User: The target is a Zn-dependent hydrolase (glyoxylase) from Cyanobacteriota.

Target sequence: MKSTLSTSQSLARLSKPPRLILSEIGASAAPHHPAIYAFPPNRDTLGGTAYFIVESSASGSVNILVDCPAWNETCQAFLQQHGGVQWLFLTHRNSIGQAQTVQQIFDCNIVMQEQEAYLLPGSKVTTFHHTLTLTPQTRAIWTPGHSPGSSCLYHSGFGGVLFTGRHLLPTPQGVLSPIRIPKTFHWQRQLNSVQKLIDEFSPDTLNIICPGANLGFLRGQLALEQGYDRIKNALATQTAGEK

Starting nanobody, numbered sequentially: EVQLVESGGGLVQAGGSLRLFCAASGFTFSDYEMAWLRQAPGKRREWVADIASDGNTLYADSVKDRFTISRDNAKNTVSLQMNSLKPEDTAIYFCARWNPPRPGTVTDSLENNIYWGQGTQVTVSS

In silico complex, binder last:
């Protein structure tokens, strides 16, 4: 019967599974040893990359989905197999995707910076102004510029991981940078937000950058090491280029 | 006002033991998950151990079988028994309270944030 091959089911079966990109022990999450997965780019987020942090506390799973992946059966099964979604953190307005559906399925807490949350009027959204702690190892940081509520998520594992959304992205040369586009809300604020991250972190507290798009420019790499040095260099390149 | 006060830190030789205590006030202690975290100078804060309201525990691999977290709901205290101490255990230890997210909950309140105290220094000499 043709219903067994519906368009939705056919697309779900063709989708690539998320890839494990960081794990401190083995290929699976252990208690308090997070594992981080990256999803394939998806059309609903304009080619964005979503990430999934698998982590437990003594009370159970405290998993964080960073931005929305393509919504299909492969994605849903993967999330359920790994303990569901407790937090859905949205880095900015273009990462919303199917957030309402994710919340309906998992009853997750959606987190979004207060200037973006109006774009989800039918959802339950936890908002923040400057920062919000999600778990003992994880906090949101407001980095306005790309959009009014553009934000990053920091996880202290792996020497420090920063999920940058579209605040900082790989260029075609594979270099991390703030990128000015016609829809950039406020370029100078974006540059100021890069400086804020430089002031907040150090080489010992920020090791890994997980960009929210443009991973194809990394030539098979899925994350950037030496994260602190990369954000310092990103700003230095911008000030030198203003001549 | 939520208050967490850590004590019991000090200087100890490698292989030795210490017991840390955390006195809690300003909230219904038995309702919350409690944790110990630690931070060495210039390093990121790292998780050490959790104890849930029902008594379930989890430990970081680096301290498993050496450290024991426990709680006394009658005294509003959390303790951390640390045995077989190593120089890499040197850090400021923080007691923390947090409430893991529950399905269907919408919140942007201080009760979902993590509270921790000023910490207590543990120094393990070789």
């Amino acid at each position: 019967m043709k219903s067994t091959l519906s368009t939705s089911q056919s697309l779900a079966r063709l989708s690539k599974p998320p890839r494990l990109i960081l794990s401190e022990i083995g290929a699976s999450a252990a208690p308090h040893h997070p594992a981080i997965y990256a999803f394939p780019p998806n059309r609903d987020t304009l080619g964005g990359t979503a990430y999934f942090i698998v982590e437990s506390s003594a009370s159970g799973s405290v998993n964080i989905l960073v931005d929305c992946p393509a919504w299909n059966e492969t994605c849903q099964a993967f999330l359920q197999q790994h303990g569901g979604v407790q937090w859905l953190f949205l880095t900015h307005r273009n990462s919303i995707g199917q957030a309402q559906t994710v919340q309906q399925i998992f009853d997750c807490n959606i987190v979004m910076q207060e200037q973006e949350a109006y774009l989800l009027p039918g959802s339950k959204v936890t908002t923040f102004h400057h920062t919000l702690t999600l778990t003992p190892q994880t906090r949101a940081i407001w980095t306005p510029g790309h959009s009014p509520g553009s934000s990053c998520l920091y996880h202290s594992g792996f020497g420090g991981v920063l999920f940058t959304g579209r605040h900082l992205l790989p260029t075609p040369q594979g270099v991390l940078s703030p990128i000015r586009i016609p829809k950039t809300f406020h370029w100078q604020r974006q540059l100021n937000s890069v400086q804020k991250l430089i002031d907040e972190f150090s080489p010992d507290t920020l090791n890994i950058i997980c960009p929210g798009a443009n991973l194809g420019f990394l030539r098979g790499q899925l994350a950037l090491e030496q994260g602190y040095d990369r954000i310092k260099n990103a700003l230095a390149t911008q000030t030198a280029g203003e001549k | 006002e939520v208050q967490l006060v850590e004590s019991g830190g000090g200087l100890v030789q490698a292989g030795g033991s210490l017991r840390l205590f955390c006195a809690a006030s300003g909230f219904t202690f038995s309702d919350y998950e409690m944790a110990w975290l630690r931070q060495a100078p210039g390093k990121r804060r790292e998780w050490v151990a959790d104890i849930a309201s029902d008594g379930n525990t989890l430990y970081a691999d680096s301290v498993k079988d050496r450290f024991t977290i426990s709680r006394d709901n009658a005294k509003n205290t959390v303790s951390l028994q640390m045995n077989s101490l190593k120089p890499e255990d040197t850090a400021i230890y923080f007691c923390a309270r947090w409430n893991p997210p529950r399905p269907g909950t919408v919140t942007d309140s201080l009760e979902n944030n993590i509270y921790w105290g000023q910490g207590t220094q543990v120094t393990v000499s070789s």

Advisor: Every binding outcome here, like every structure, comes from prediction rather than measurement.

User: What does changing the nanobody's Leu58 to Tyr do?

Advisor: It is predicted to impair binding severely. In CDR2, Leu58 nestles against target Pro31, His32 and the Ser56 to Ala58 stretch. Tyrosine leaves no reliably modelled complex, perhaps because its ring fits poorly between these loops.

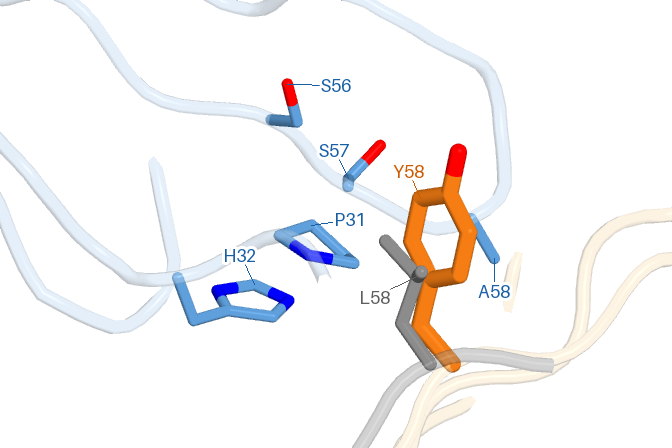
Leu58 (gray) to Tyr (orange), with target Pro31, His32 and Ala58 (blue). Each close-up shows one of several predicted models, with close polar atoms joined by dashes; the description keeps to bonds found in a majority of the models.

User: And Asn56 to Trp?

Advisor: That comes out far behind in the prediction. Asn56, in CDR2, hydrogen-bonds to the backbone of target Ala58. Tryptophan may suit this spot poorly, but its placement is uncertain.

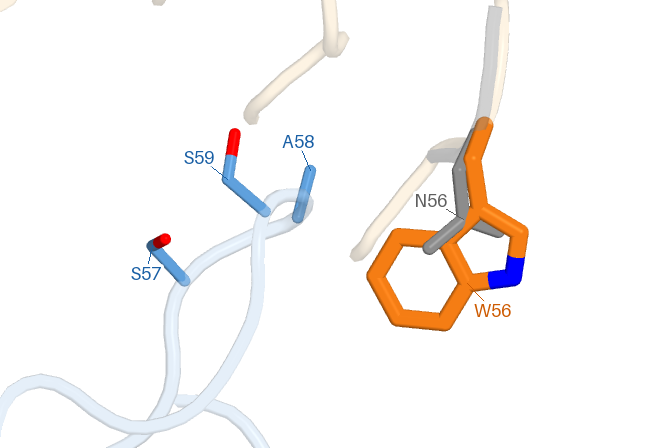
Asn56 to Trp, overlaid on the parent's pose near target Ser57, Ala58 and Ser59.

User: What about Pro100 to Asn?

Advisor: The design is less likely to bind, by the model. Pro100 rests against target Ser59, while asparagine gives no dependable pose. Proline's rigidity may help shape CDR3.

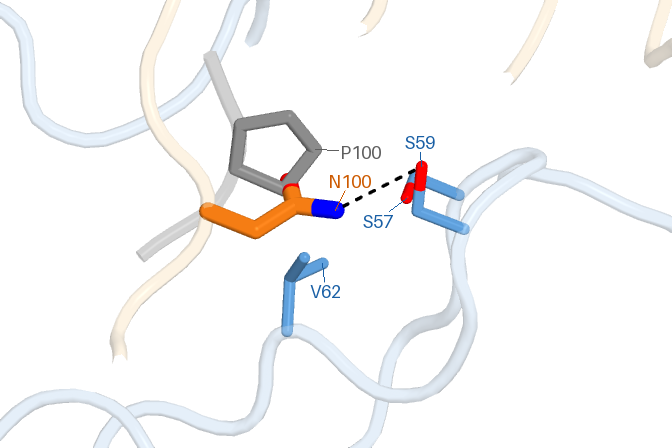
Pro100 to Asn beside target Ser57, Ser59 and Val62.

User: How do Glu33 to Asp, Pro101 to Val and Leu110 to Gly fare together?

Advisor: They come out ahead in the prediction, making this the parent for further substitutions. In CDR1, the shorter Asp33 keeps a hydrogen bond to target Ser59 but gives up target Ser57 and Ala58. In CDR3, Val101 retains contact with target Gln86, and Gly110 grazes target Thr127, where leucine had no stable partner.

Elsewhere, nanobody Asp50 and Asn113 gain hydrogen bonds to the backbones of target Ala58 and Leu134, respectively, while nanobody Asp61 loses its packing against target His33. No single substitution can take the credit.

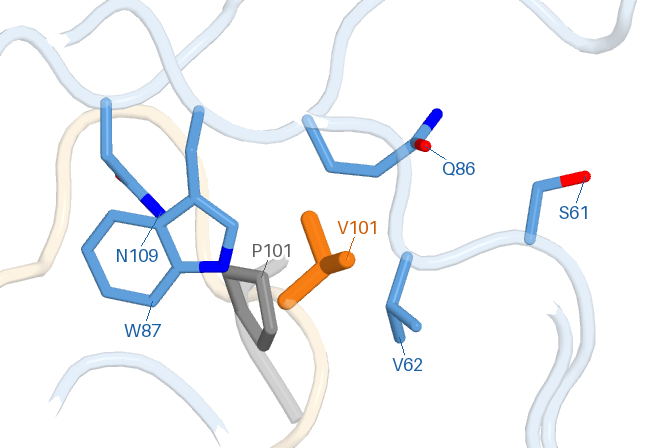
Pro101 to Val near target Gln86 and Trp87.

User: What happens with Asp50 to Lys and Ile51 to Val?

Advisor: Predicted binding is greatly impaired, with no trustworthy pose. In CDR2, Asp50 hydrogen-bonds to target His32 and the target's Ala58 backbone, whereas Ile51 only brushes that alanine. The longer, oppositely charged lysine is the likelier cause, though it is not isolated.

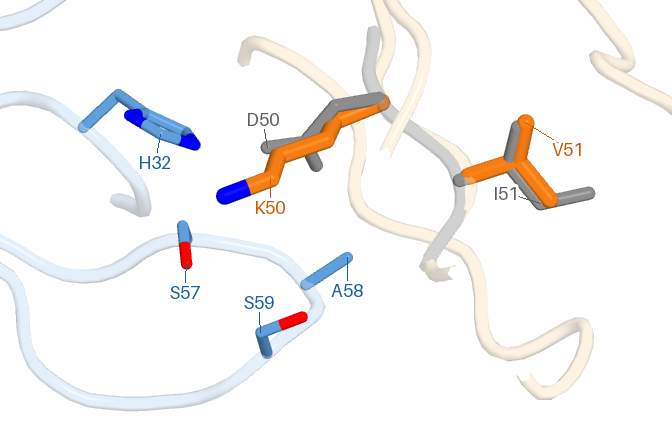
Asp50 to Lys and Ile51 to Val, overlaid on the parent's pose near target His32 and Ala58.

User: And Ile114 to Val?

Advisor: This is predicted to improve binding and becomes the parent. Both side chains, in CDR3, lie against target Thr133, Thr135 and Pro136, but valine's backbone adds a hydrogen bond to that Thr133. Being smaller may let it settle closer to the target strand.

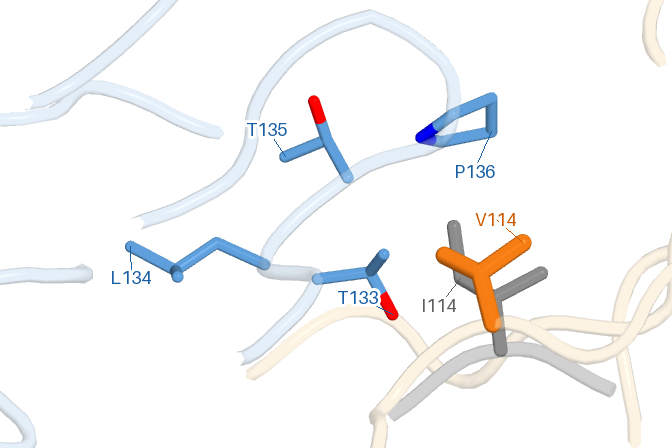
Ile114 to Val against target Thr133, Thr135 and Pro136.

User: What about Asp33 to Thr?

Advisor: The prediction is about level, so Asp33 stays. Both hydrogen-bond to target Ser59, suggesting that a small polar group suffices without a charge.

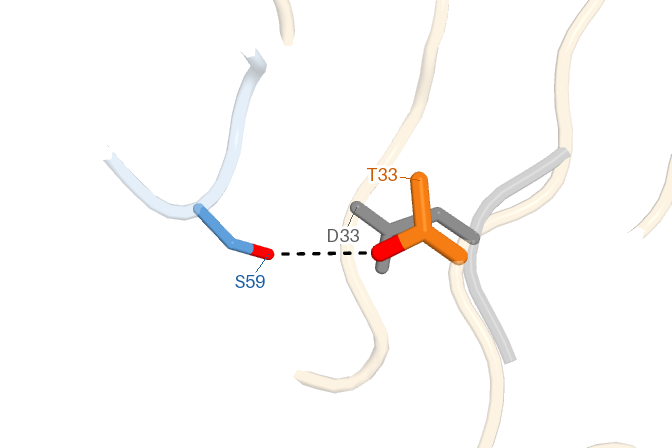
Asp33 to Thr beside target Ser59.

User: How about Asp50 to Pro, Gly110 to Asn and Asn112 to Asp?

Advisor: By the model, this design is much less likely to bind. The parent's Asp50, Gly110 and Asn112 hydrogen-bond to the target backbone at Ala58, Thr127 and Thr133, respectively. The variant cannot be placed reliably. Proline removes a polar side chain, asparagine restricts a flexible position and aspartate lacks the amide donor, so any could contribute.

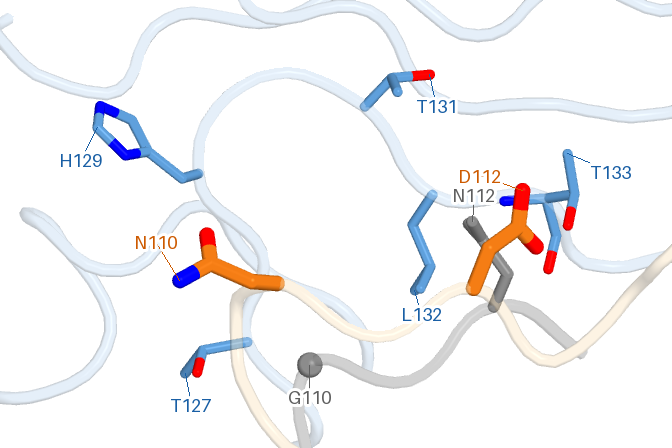
Asn112 to Asp and Gly110 to Asn, overlaid on the parent's pose near target Thr127 and Thr133.

User: What do Trp98 to Phe, Thr107 to Phe and Asn113 to Tyr do?

Advisor: These CDR3 substitutions fall far behind in the prediction. Trp98 spans target Ser57, Val62, Thr135 and Pro136. Asn113 hydrogen-bonds to the target backbone at Thr133 and Leu134, and Thr107 skims target Asn109 and Thr126. With no credible new pose, the cause is unresolved.

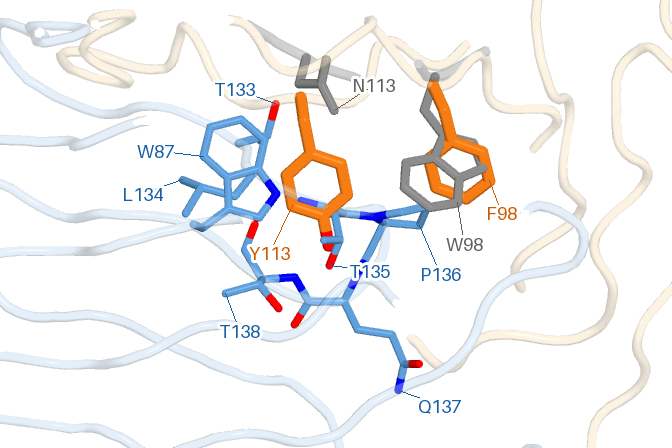
Asn113 to Tyr and Trp98 to Phe, overlaid on the parent's pose near target Trp87, Leu134 and Pro136.

User: And Val101 to Pro with Thr107 to Phe?

Advisor: The pair is more likely to bind, by the model, and is carried forward. Pro101 meets target Gln86 and Trp87, as valine does in the parent. Phe107 replaces a glancing contact with packing against target Trp87 and Thr126, and its backbone hydrogen-bonds to the latter. The aromatic ring plausibly helps, although proline may also contribute.

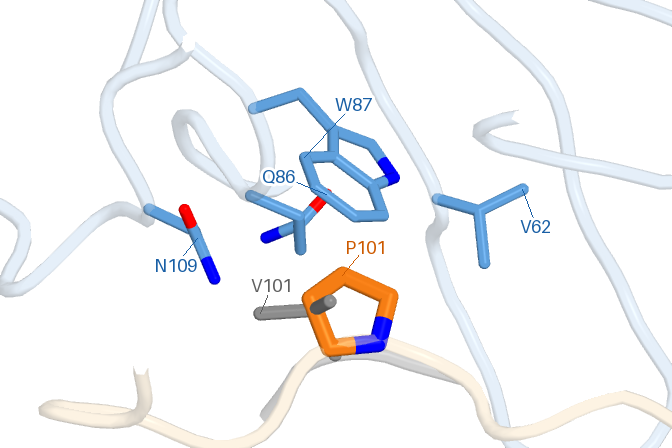
Val101 to Pro near target Gln86 and Trp87.

User: What about Asn56 to Met with Pro103 to Tyr?

Advisor: Together they are predicted to impair binding. Position 56 only brushes target Ala58 either way. In CDR3, Tyr103 loses proline's contact with target Asp107, and neighbouring Gly104 loses its backbone hydrogen bond to that residue, suggesting a changed loop shape.

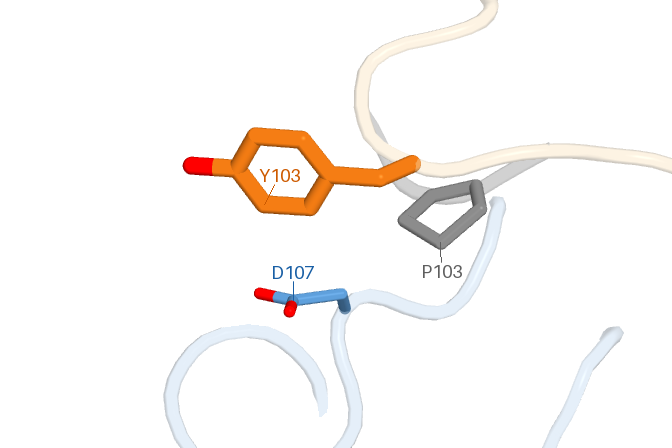
Pro103 to Tyr near target Asp107.

User: How do Trp98 to Phe and Asn113 to Tyr fare on this parent?

Advisor: They come out far behind in the prediction, again without a dependable pose. Phenylalanine may be too small to bridge target Ser57 and Pro136, and tyrosine may forfeit the hydrogen bond to target Leu134. Their effects remain unseparated.

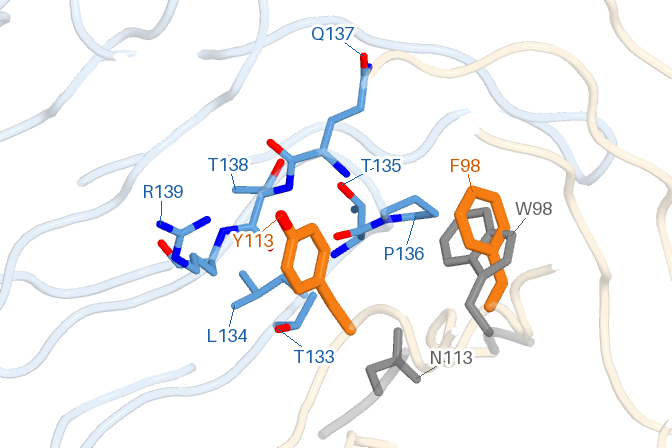
Asn113 to Tyr and Trp98 to Phe, overlaid on the parent's pose near target Thr133, Leu134 and Pro136.

User: And Asp33 to Arg, Pro100 to Ile and Pro101 to Thr?

Advisor: Binding is much less likely, by the model. Asp33 bonds to target Ser59, and the prolines cover target Ser59, Val62, Gln86 and Trp87. No reliable arrangement emerges for the variant, perhaps because of arginine's bulk or a looser CDR3.

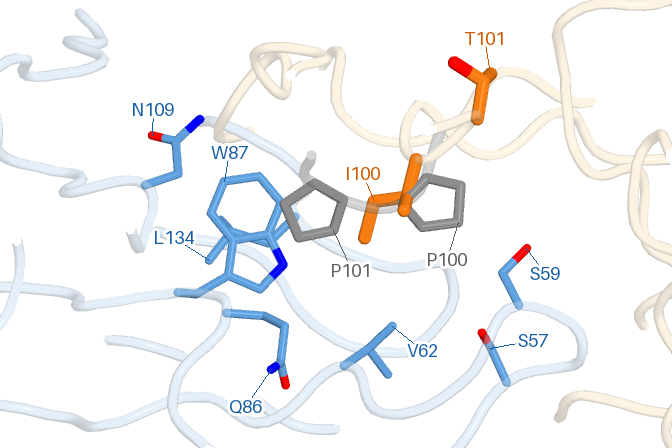
Pro101 to Thr and Pro100 to Ile, overlaid on the parent's pose near target Ser59, Val62 and Trp87.

User: What happens with Leu58 to Asp and Pro100 to Asn?

Advisor: They are predicted to impair binding sharply, leaving the pose uncertain. Aspartate puts a charge where leucine fits between target His32 and Ala58. Asn100, already unfavorable alone, removes the ring that meets target Ser59 and Val62.

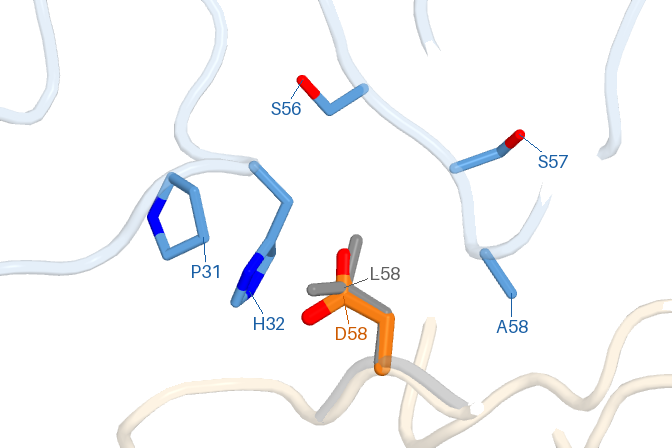
Leu58 to Asp, overlaid on the parent's pose near target His32, Ser56 and Ala58.

User: How about Trp98 to Tyr, Phe107 to Thr and Val114 to Ile?

Advisor: The prediction puts this far behind. Tyr98 keeps target Thr135 and Pro136 but loses target Ser57 and Val62. Thr107 loses target Trp87 and scarcely reaches target Thr126, while Ile114 loses target Thr135. Nanobody Asn112 and Asn113 each drop a hydrogen bond, and framework Trp47 leaves target His32, suggesting a widely loosened interface.

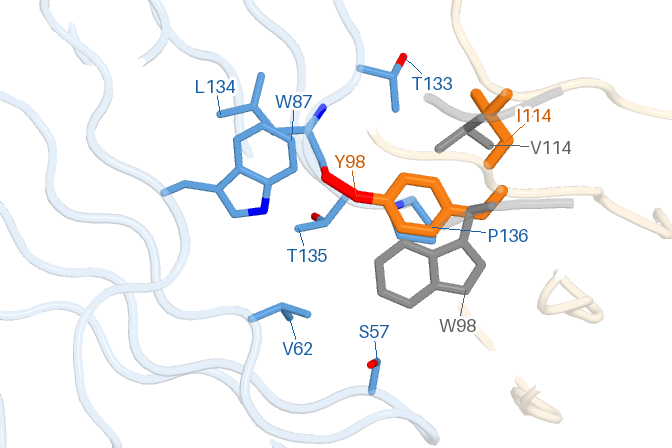
Trp98 to Tyr and Val114 to Ile near target Ser57, Val62, Thr135 and Pro136.

User: And Asn56 to Ile?

Advisor: It is far less likely to bind, by the model. Isoleucine sits against target Ala58, which asparagine only grazes. Nanobody Trp47 trades target Gln137 for target Pro31, and nanobody Gly110 gains a backbone hydrogen bond with target Thr127. These contacts do not explain the drop.

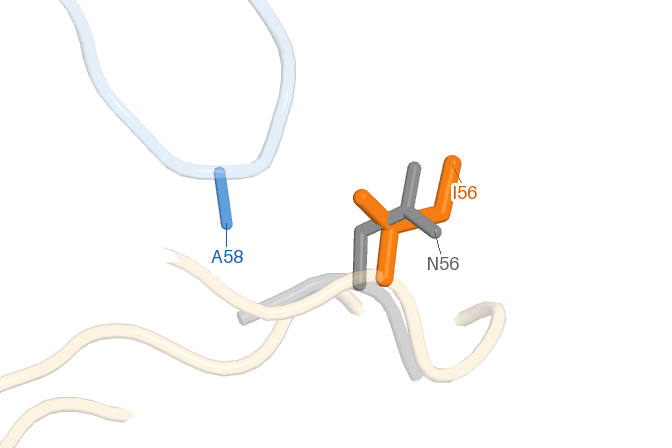
Asn56 to Ile beside target Ala58.

User: Which design ranks highest overall?

Advisor: The one carrying Glu33 to Asp, Thr107 to Phe, Leu110 to Gly and Ile114 to Val, which comes out far ahead of the start in the prediction, with a confidently modelled interface.

Its sequence: EVQLVESGGGLVQAGGSLRLFCAASGFTFSDYDMAWLRQAPGKRREWVADIASDGNTLYADSVKDRFTISRDNAKNTVSLQMNSLKPEDTAIYFCARWNPPRPGTVFDSGENNVYWGQGTQVTVSS

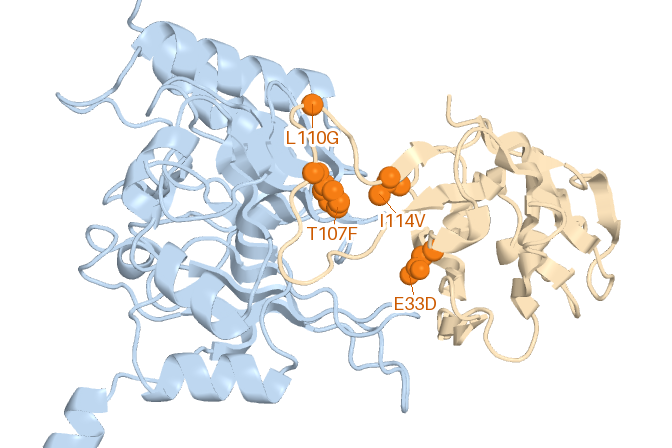
The final complex, with the target pale blue, the nanobody pale orange and side chains differing from the start as orange spheres.

User: What does this target want from a binder?

Advisor: The predictions favor a CDR3 with large aromatics at 98 and 107: tryptophan bridging target Ser57 and Pro136, and phenylalanine against target Trp87. They also favor prolines at 100, 101 and 103, with Asn112, Asn113 and a compact Val114 along the target strand around Thr133. Facing the target's Ser56 to Ser59 loop, they prefer a small polar residue at 33, plus Asp50, Asn56 and an aliphatic Leu58.

They disfavor tryptophan or isoleucine at 56, tyrosine at 58 and asparagine at 100. Replacing Asp50, shrinking Trp98 and enlarging Asn113 also look risky, though that evidence comes only from combined substitutions.